The target was a ricin B lectin domain-containing protein from Peronosporaceae.

Target sequence: MKGNFQGLTIGWTDPRAIRNAGTNLLLSENNGGLYMSSKSNDWLVQEQQVWFFDSATQQVRSKSSDRCLDAYQAWDAGIVHVFRCIDNENNQKWTFEASTGKLKHAVHQGFCLDQDPAQGNKLQLYGCSPNNPNQQWNVIDPANI

Starting minibinder sequence: MEWSEEDVKFLRKMAKFLNDQQLRWYIADAERYLRTNKSPPERRAYHEAMAIIFKEELERRAQ

Predicted complex (target, then binder):
């Protein structure tokens, strides 16, 4: 019996890349600095582009520094950053809506991860809006970037 | 306010990586957080340290 296959939610998923569908840039993290970068052949940069989703905790963890995507304020243009992963931390809870490509904050309802190319690819929370490329993400196998 | 040594060390590493524009975004956001949130103390301390450390890095770069 594989009783924990469907309910296996105790650990991190397979590695994922998180690509903005509008710019094709990859969500990246280095020493706590959250930024956007292009596909790279440099293995060190490639590690900065790898994330793990945990469906049980709703956290999104960086491979590079082992920190969680965190948004501490429910307002437009608030910086999204990484912070140490904290059990049951509402600021670190996200859901990915595959039908729209939105990475939604699970607790700050109505807010989405947003990358604004007009502001140097600033990573922010912003009110979710339909058909907005700033808020459309592909969550894919890093091997298929 | 008491700052975590682990947080200070992390914030200094992050400051060295970020460019000037990013440092300014984080400083502004941290200051907004401090104006609008009176608790919890640990989160306030983190944002206070961030604002100070990132400003120090901008000042260092201006030398």

All the structures and outcomes here were predicted by computation, and none was measured.

The first candidate combined Q22S and N37Q, and predicted binding improved. In a binder loop, Asn37 had only grazed target Gln73, whereas the longer Gln37 lay against target Tyr72. On helix 2, Ser22 gave up faint contacts with target Leu34 and Tyr35. Either mutation could have helped, and both were carried forward in the reference, the best design so far.

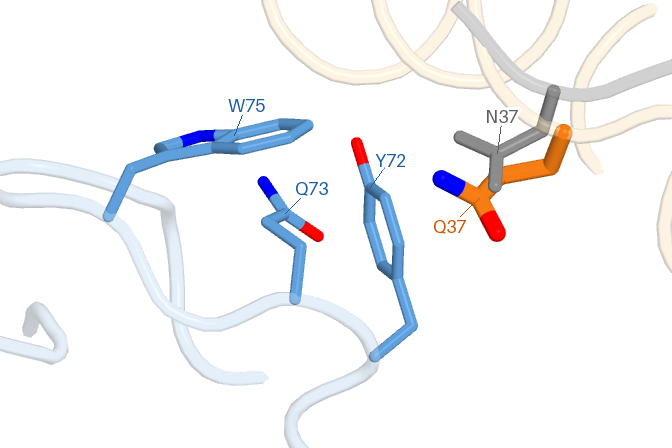
N37Q is shown with the old side chain in gray, the new one in orange, and target Tyr72, Gln73 and Trp75 in blue. In every panel, a dashed line is a polar contact in that particular model; some don't hold up in repeat predictions, and the text doesn't count them.

With S22Q and Y46F, the modelled interaction got much weaker. Binder Gln22 recovered its faint contacts, and on helix 3, Phe46 met target Phe83 just as tyrosine had. A hydroxyl was gone, but the contacts did not explain so large a drop.

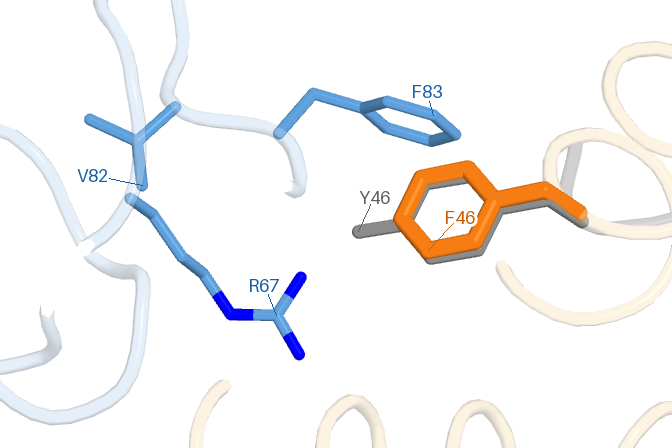
Y46F is shown beside target Arg67, Val82 and Phe83.

Pairing D29G with Y46F was expected to reduce affinity. On binder helix 2, Asp29 had hydrogen-bonded to target Tyr72 and His81 and rested against Ile79. Glycine exchanged these for a backbone hydrogen bond to target Gln73. Binder Phe46 also reached target His81, but the new contacts apparently did not compensate.

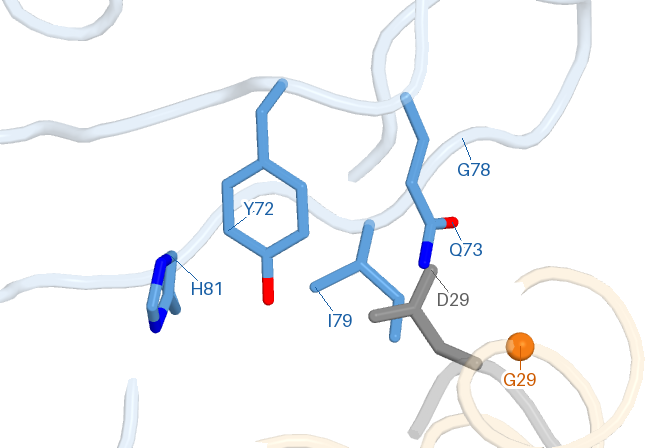
D29G appears with target Tyr72, Gln73, Ile79 and His81.

W25D and Y26W, neighbors on helix 2, were predicted to be very damaging. Binder Trp25 had covered target Ile79, Gln119 and Lys122, while Tyr26 lay on target Ile79 and His81. This candidate could not be placed reliably, so lost aromatic surface at 25 and crowding at 26 were only possible explanations.

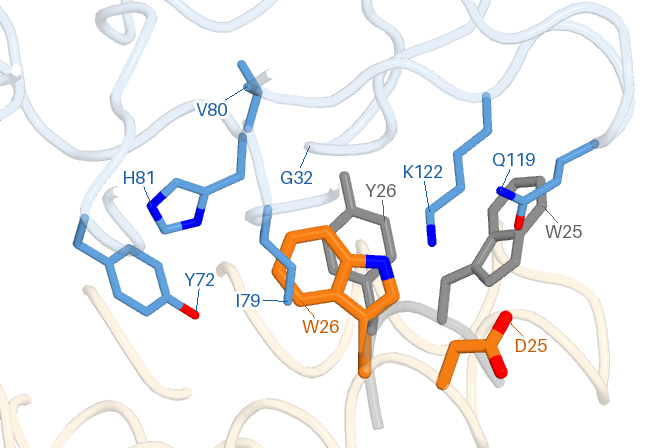
W25D and Y26W are drawn with target Ile79, His81, Gln119 and Lys122.

Next came M14A with D29G, and predicted binding was reduced. On binder helix 1, Met14 had spanned target Asn31, Gly32 and Gly33. The smaller alanine kept Gly32 and formed a backbone hydrogen bond with Asn31. Binder Gly29 again gave up the aspartate's hydrogen bonds, and the two effects could not be separated.

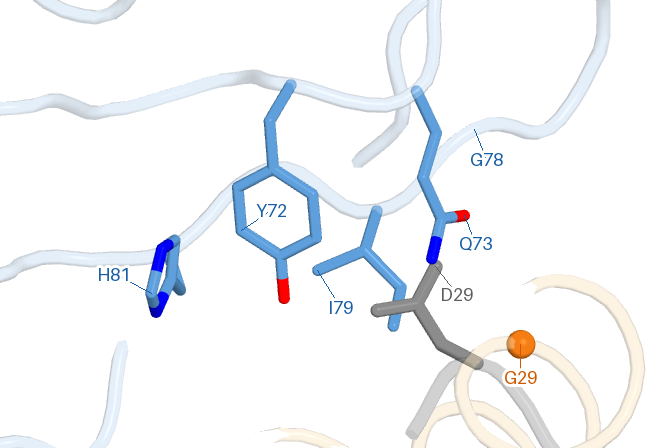
D29G is seen near target Tyr72, Gln73 and His81.

Introducing two leucines, T36L and Q37L, was expected to hurt. At the end of binder helix 2, Leu36 settled against target Gln73 and Trp75. Binder Leu37, however, lost touch with target Tyr72, and Asp29 lost its backbone hydrogen bond to that residue. Those losses may have outweighed the added packing.

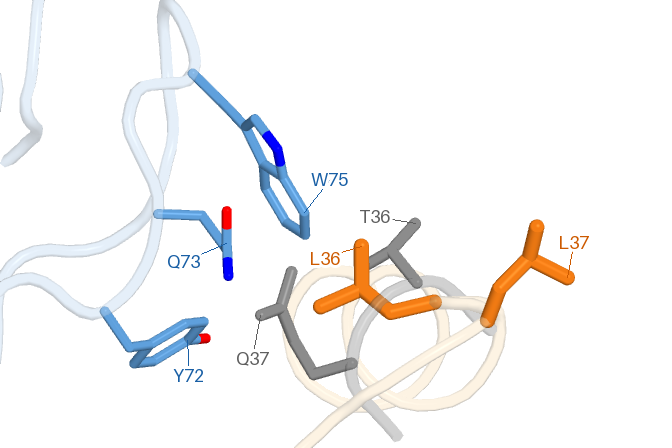
T36L and Q37L appear beside target Tyr72, Gln73 and Trp75.

R32K with K38P left predicted binding essentially unchanged. On binder helix 2, lysine lay against target Trp75 as arginine had, consistent with either long, positive side chain suiting an aromatic face. Loop position 38 made no lasting contact in either form. The reference stayed as it was.

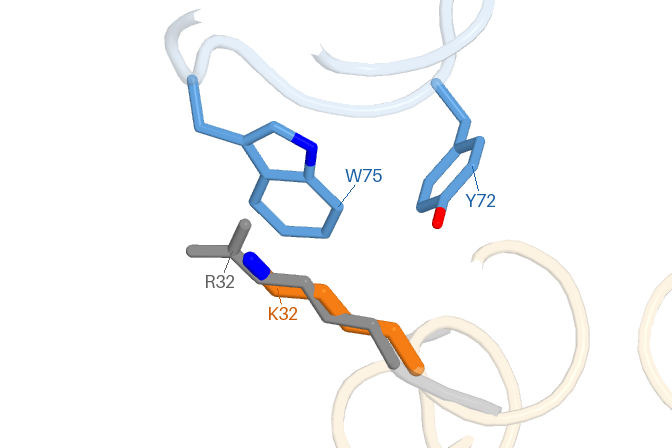
R32K is shown with target Tyr72 and Trp75.

Together, M14A and Y46F greatly weakened the modelled interaction. Binder Ala14 touched only target Gly32, while binder Phe46 stayed on target Phe83. Y46F had now appeared in three poorer candidates, hinting that the hydroxyl mattered, though no contact showed why.

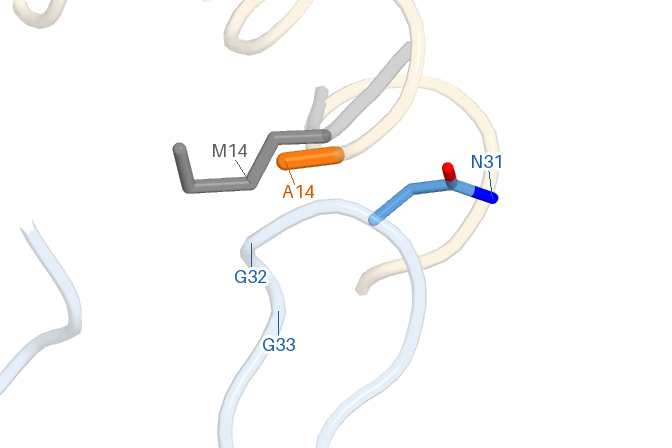
M14A is drawn beside target Asn31, Gly32 and Gly33.

F17K and Y46R were expected to reduce affinity sharply. On binder helix 1, Phe17 had sat against target Asn30, Gly33 and Tyr35, while Tyr46 met target Phe83. With both rings replaced by flexible, charged chains, no dependable binding arrangement emerged, suggesting that at least one ring mattered.

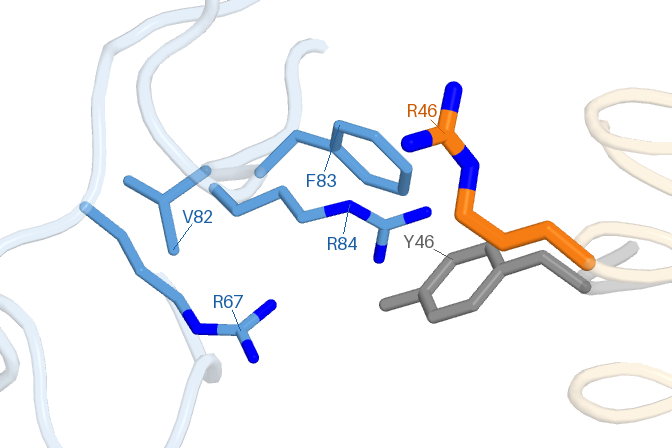
Y46R is laid onto the reference's pose, near target Arg67, Val82, Phe83 and Arg84.

K13H and H47L were predicted to be tolerated, with no clear gain. On binder helix 1, His13 kept lysine's contact with target Asn31 and added a hydrogen bond. On helix 3, Leu47 lay against target Tyr72, which histidine had only brushed. Binder Asp29 lost some contact with Tyr72, perhaps cancelling these gains, and neither mutation was kept.

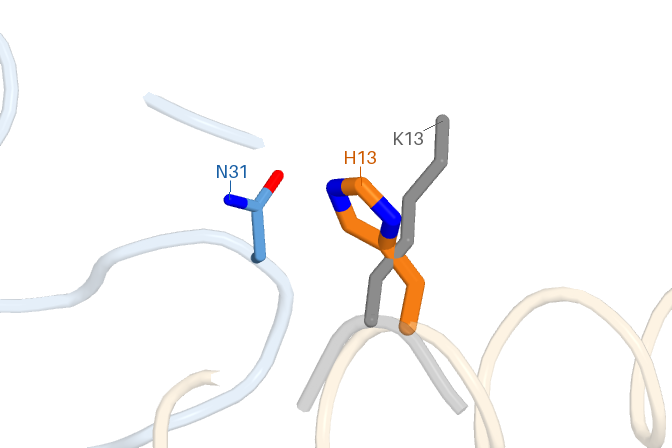
K13H appears next to target Asn31.

Combining D29G with M50E was expected to enhance affinity. Binder Gly29 lost the aspartate's hydrogen bonds, and on helix 3, Glu50 only skimmed target Tyr72, whereas methionine had rested on His81. Elsewhere, binder Leu18 and Gln37 gained contacts with target Gly33 and Trp75, respectively. The contacts did not readily explain the gain, and D29G's earlier outcomes suggested that its partner mattered. This candidate became the reference.

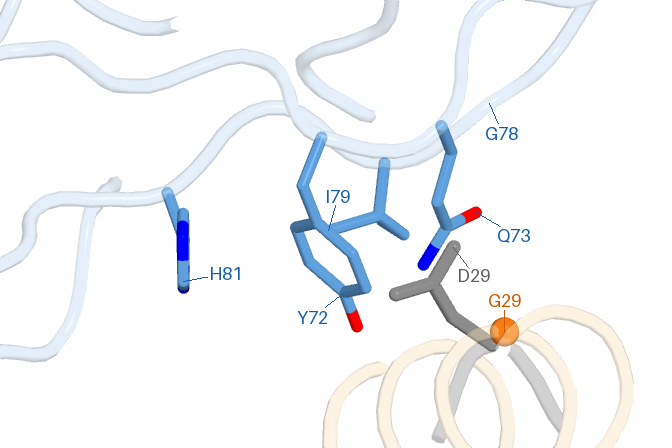
D29G is drawn among target Tyr72, Gln73, Ile79 and His81.

With Y26N and R43N, predicted binding fell. On binder helix 3, Arg43 had formed salt bridges with target Asp70 and Glu89 and leaned on Phe83. The short, neutral asparagine kept none of this, and binder Asn26 scarcely reached target Ile79. Either loss could have been responsible.

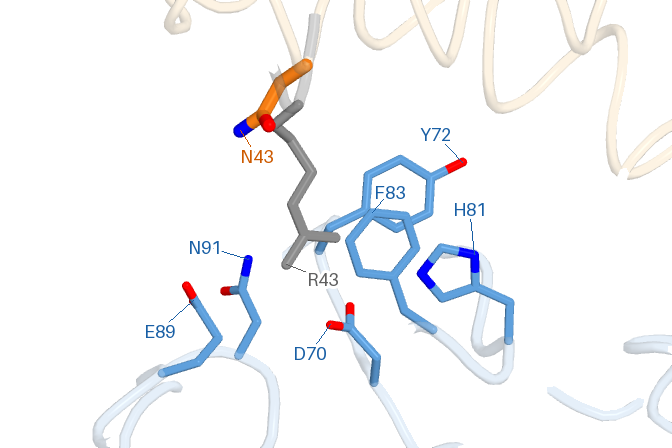
R43N is shown with target Asp70, Phe83 and Glu89.

F17P and E50M were expected to hurt badly. Binder Pro17 kept target Asn30 but lost Gly33 and Tyr35, and proline, lacking a backbone amide hydrogen, may also have disturbed helix 1. The restored Met50 made only glancing contacts with target Tyr72 and Ile79, and could have shared the blame.

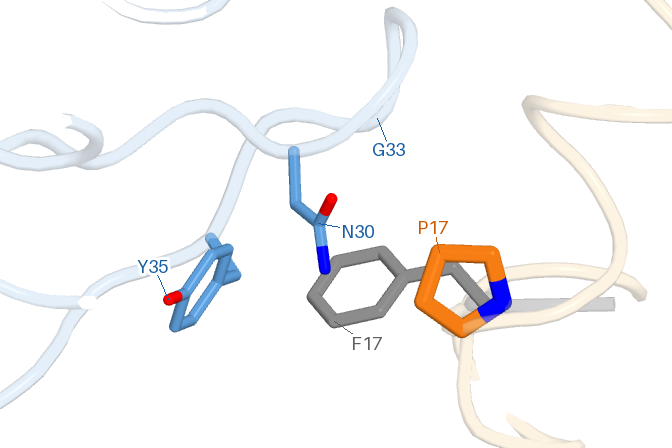
F17P is seen beside target Asn30, Gly33 and Tyr35.

With F10I and M14A, the modelled interaction got stronger. On binder helix 1, Ile10 retained phenylalanine's contacts with target Asn31, Gly32 and Arg67, while Ala14 kept target Gly32 but released Gly33. Binder Tyr26 gained a hydrogen bond to the backbone of target Val80, and binder Gly29 a backbone hydrogen bond to target Gln73. Since M14A had also appeared in poorer candidates, any benefit from its smaller size probably depended on its surroundings. Both mutations joined the reference.

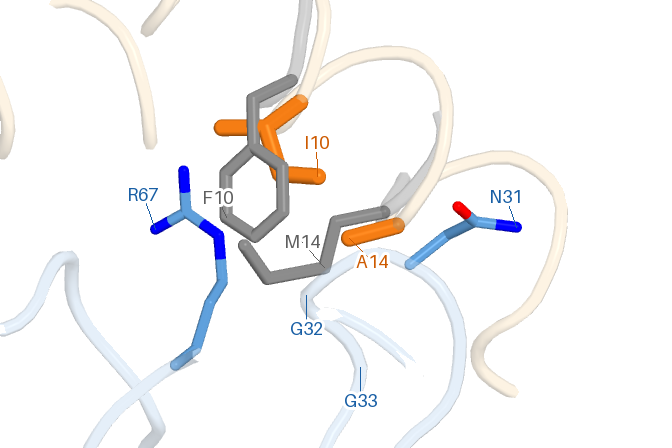
F10I and M14A appear with target Asn31, Gly32, Gly33 and Arg67.

Y26T with H47N greatly reduced predicted binding. Binder Thr26 only grazed target Ile79, giving up tyrosine's contact with His81 and its hydrogen bond to Val80. Binder Asn47 stayed on target Tyr72 and even added a hydrogen bond, which made the missing ring at 26 the likelier cause.

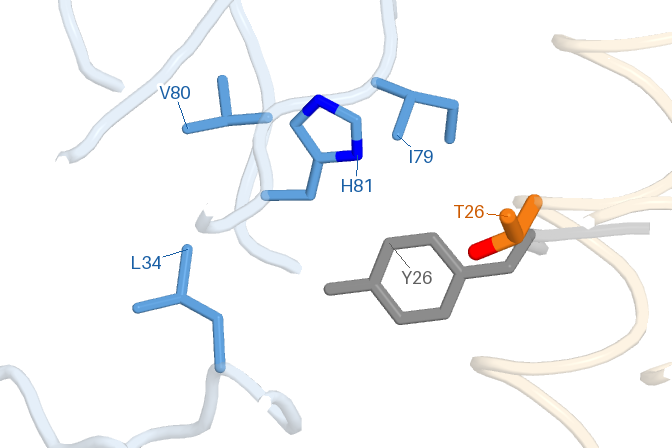
Y26T is drawn near target Ile79, Val80 and His81.

F17H and Y33V were predicted to be highly damaging. Binder His17 hydrogen-bonded to target Asn30 and Asn31 but left Tyr35. On helix 2, Val33 touched target Gln73 in place of Tyr72. The new polar contacts apparently could not replace packing between aromatic rings.

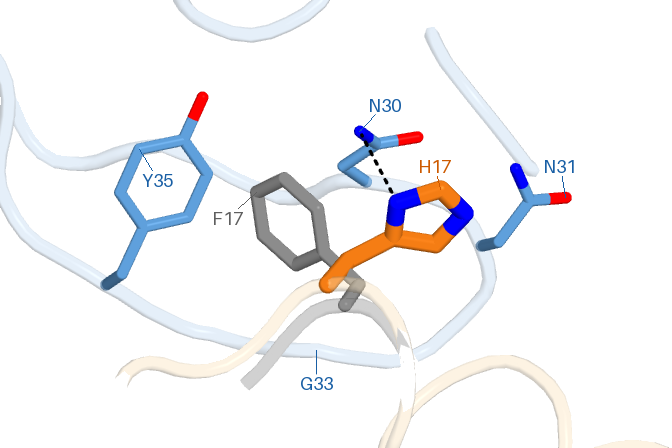
F17H is shown among target Asn30, Asn31 and Tyr35.

For Q21A with R43L, expected affinity dropped steeply. On binder helix 2, Ala21 lost only faint contacts with target Gln119 and Gly120. Binder Leu43 lost the salt bridges to target Asp70 and Glu89 along with the Phe83 contact, probably the greater cost, since leucine cannot pair with acidic groups.

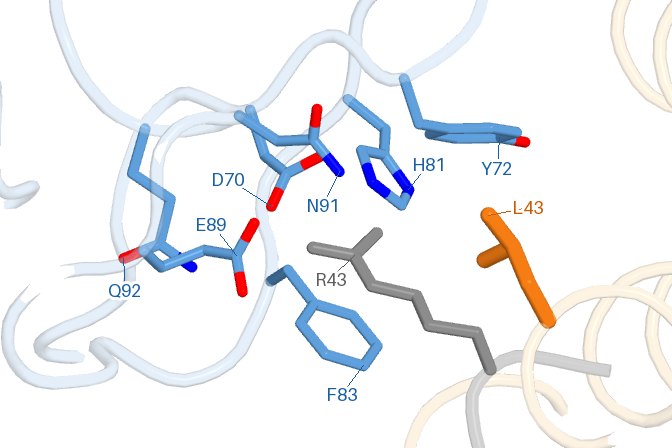
R43L appears beside target Asp70, Phe83 and Glu89.

I10V and F17Y weakened the modelled interaction. The shorter binder Val10 kept target Arg67 but no longer reached Asn31 or Gly32. Binder Tyr17 traded target Tyr35 for Asn31, possibly shifting to accommodate its hydroxyl. Either change could have loosened the fit of helix 1.

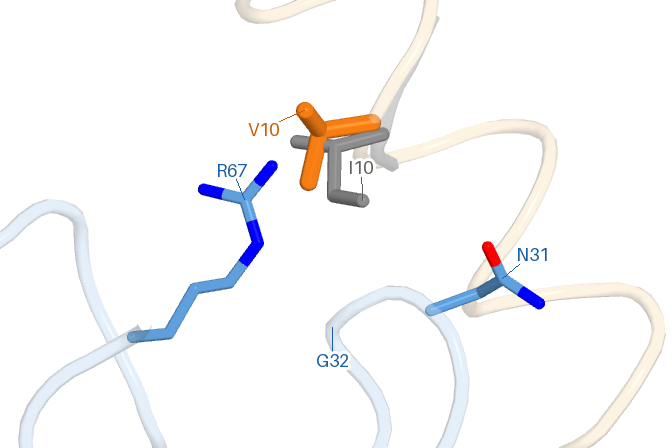
I10V is seen with target Asn31, Gly32 and Arg67.

W25L and R43H were expected to hurt severely. Binder Trp25 had rested on target Gln119 and Lys122, and binder Arg43 had bridged target Asp70 and Glu89. Leucine offers less surface, and histidine is shorter and mostly neutral, but without a trustworthy model of this complex those explanations remained tentative.

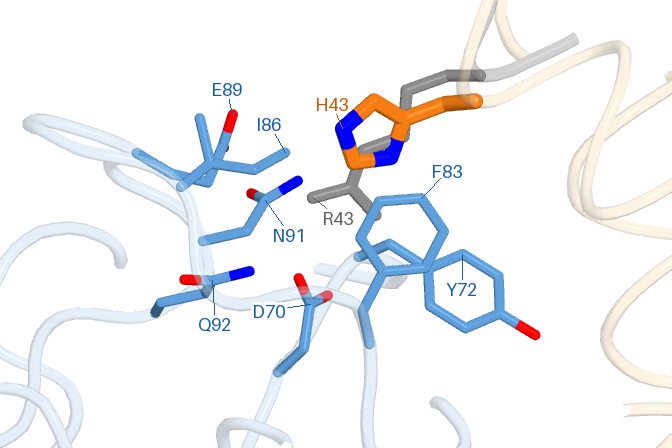
R43H is drawn with target Asp70, Tyr72, Phe83 and Glu89.

The best design overall carried F10I, M14A, Q22S, D29G, N37Q and M50E. Its interface was modelled with confidence, and its predicted binding was far better than that of the starting design.

Final sequence: MEWSEEDVKILRKAAKFLNDQSLRWYIAGAERYLRTQKSPPERRAYHEAEAIIFKEELERRAQ

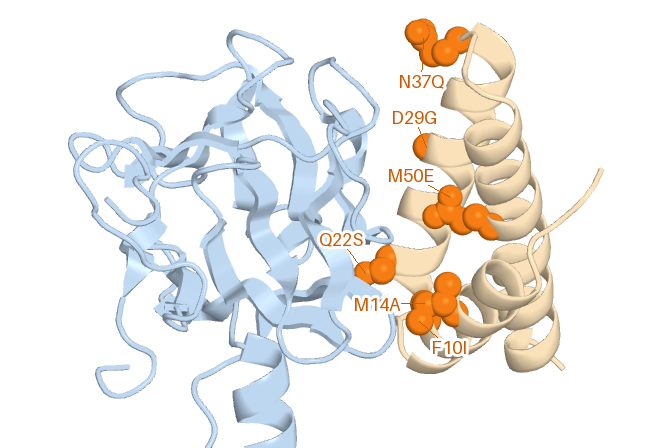
The final complex is shown with the target in pale blue, the binder in pale orange, and the side chains changed from the start as orange spheres.

Taken together, the predictions favored a binder with aromatic contacts on all three helices: Phe17 against target Asn30 and Tyr35, Trp25 against target Gln119 and Lys122, Tyr26 against target Ile79 and His81, Tyr33 against target Tyr72, and Tyr46 against target Phe83. They also favored a long, positive Arg43 reaching target Asp70 and Glu89. Around these, the preferred binder pairs were the compact Ile10 and Ala14 over the target's Gly32 loop, Ser22 with Gln37, and Gly29 with Glu50, while positions 13, 32, 38 and 47 tolerated the substitutions tried.

The predictions argued against removing those rings, taking the charge from position 43, or placing leucines at 36 and 37. Even the conservative F17Y, Y26W and Y46F appeared only in candidates predicted to bind more weakly. Because mutations always came in pairs, each preference at a single position remained an inference.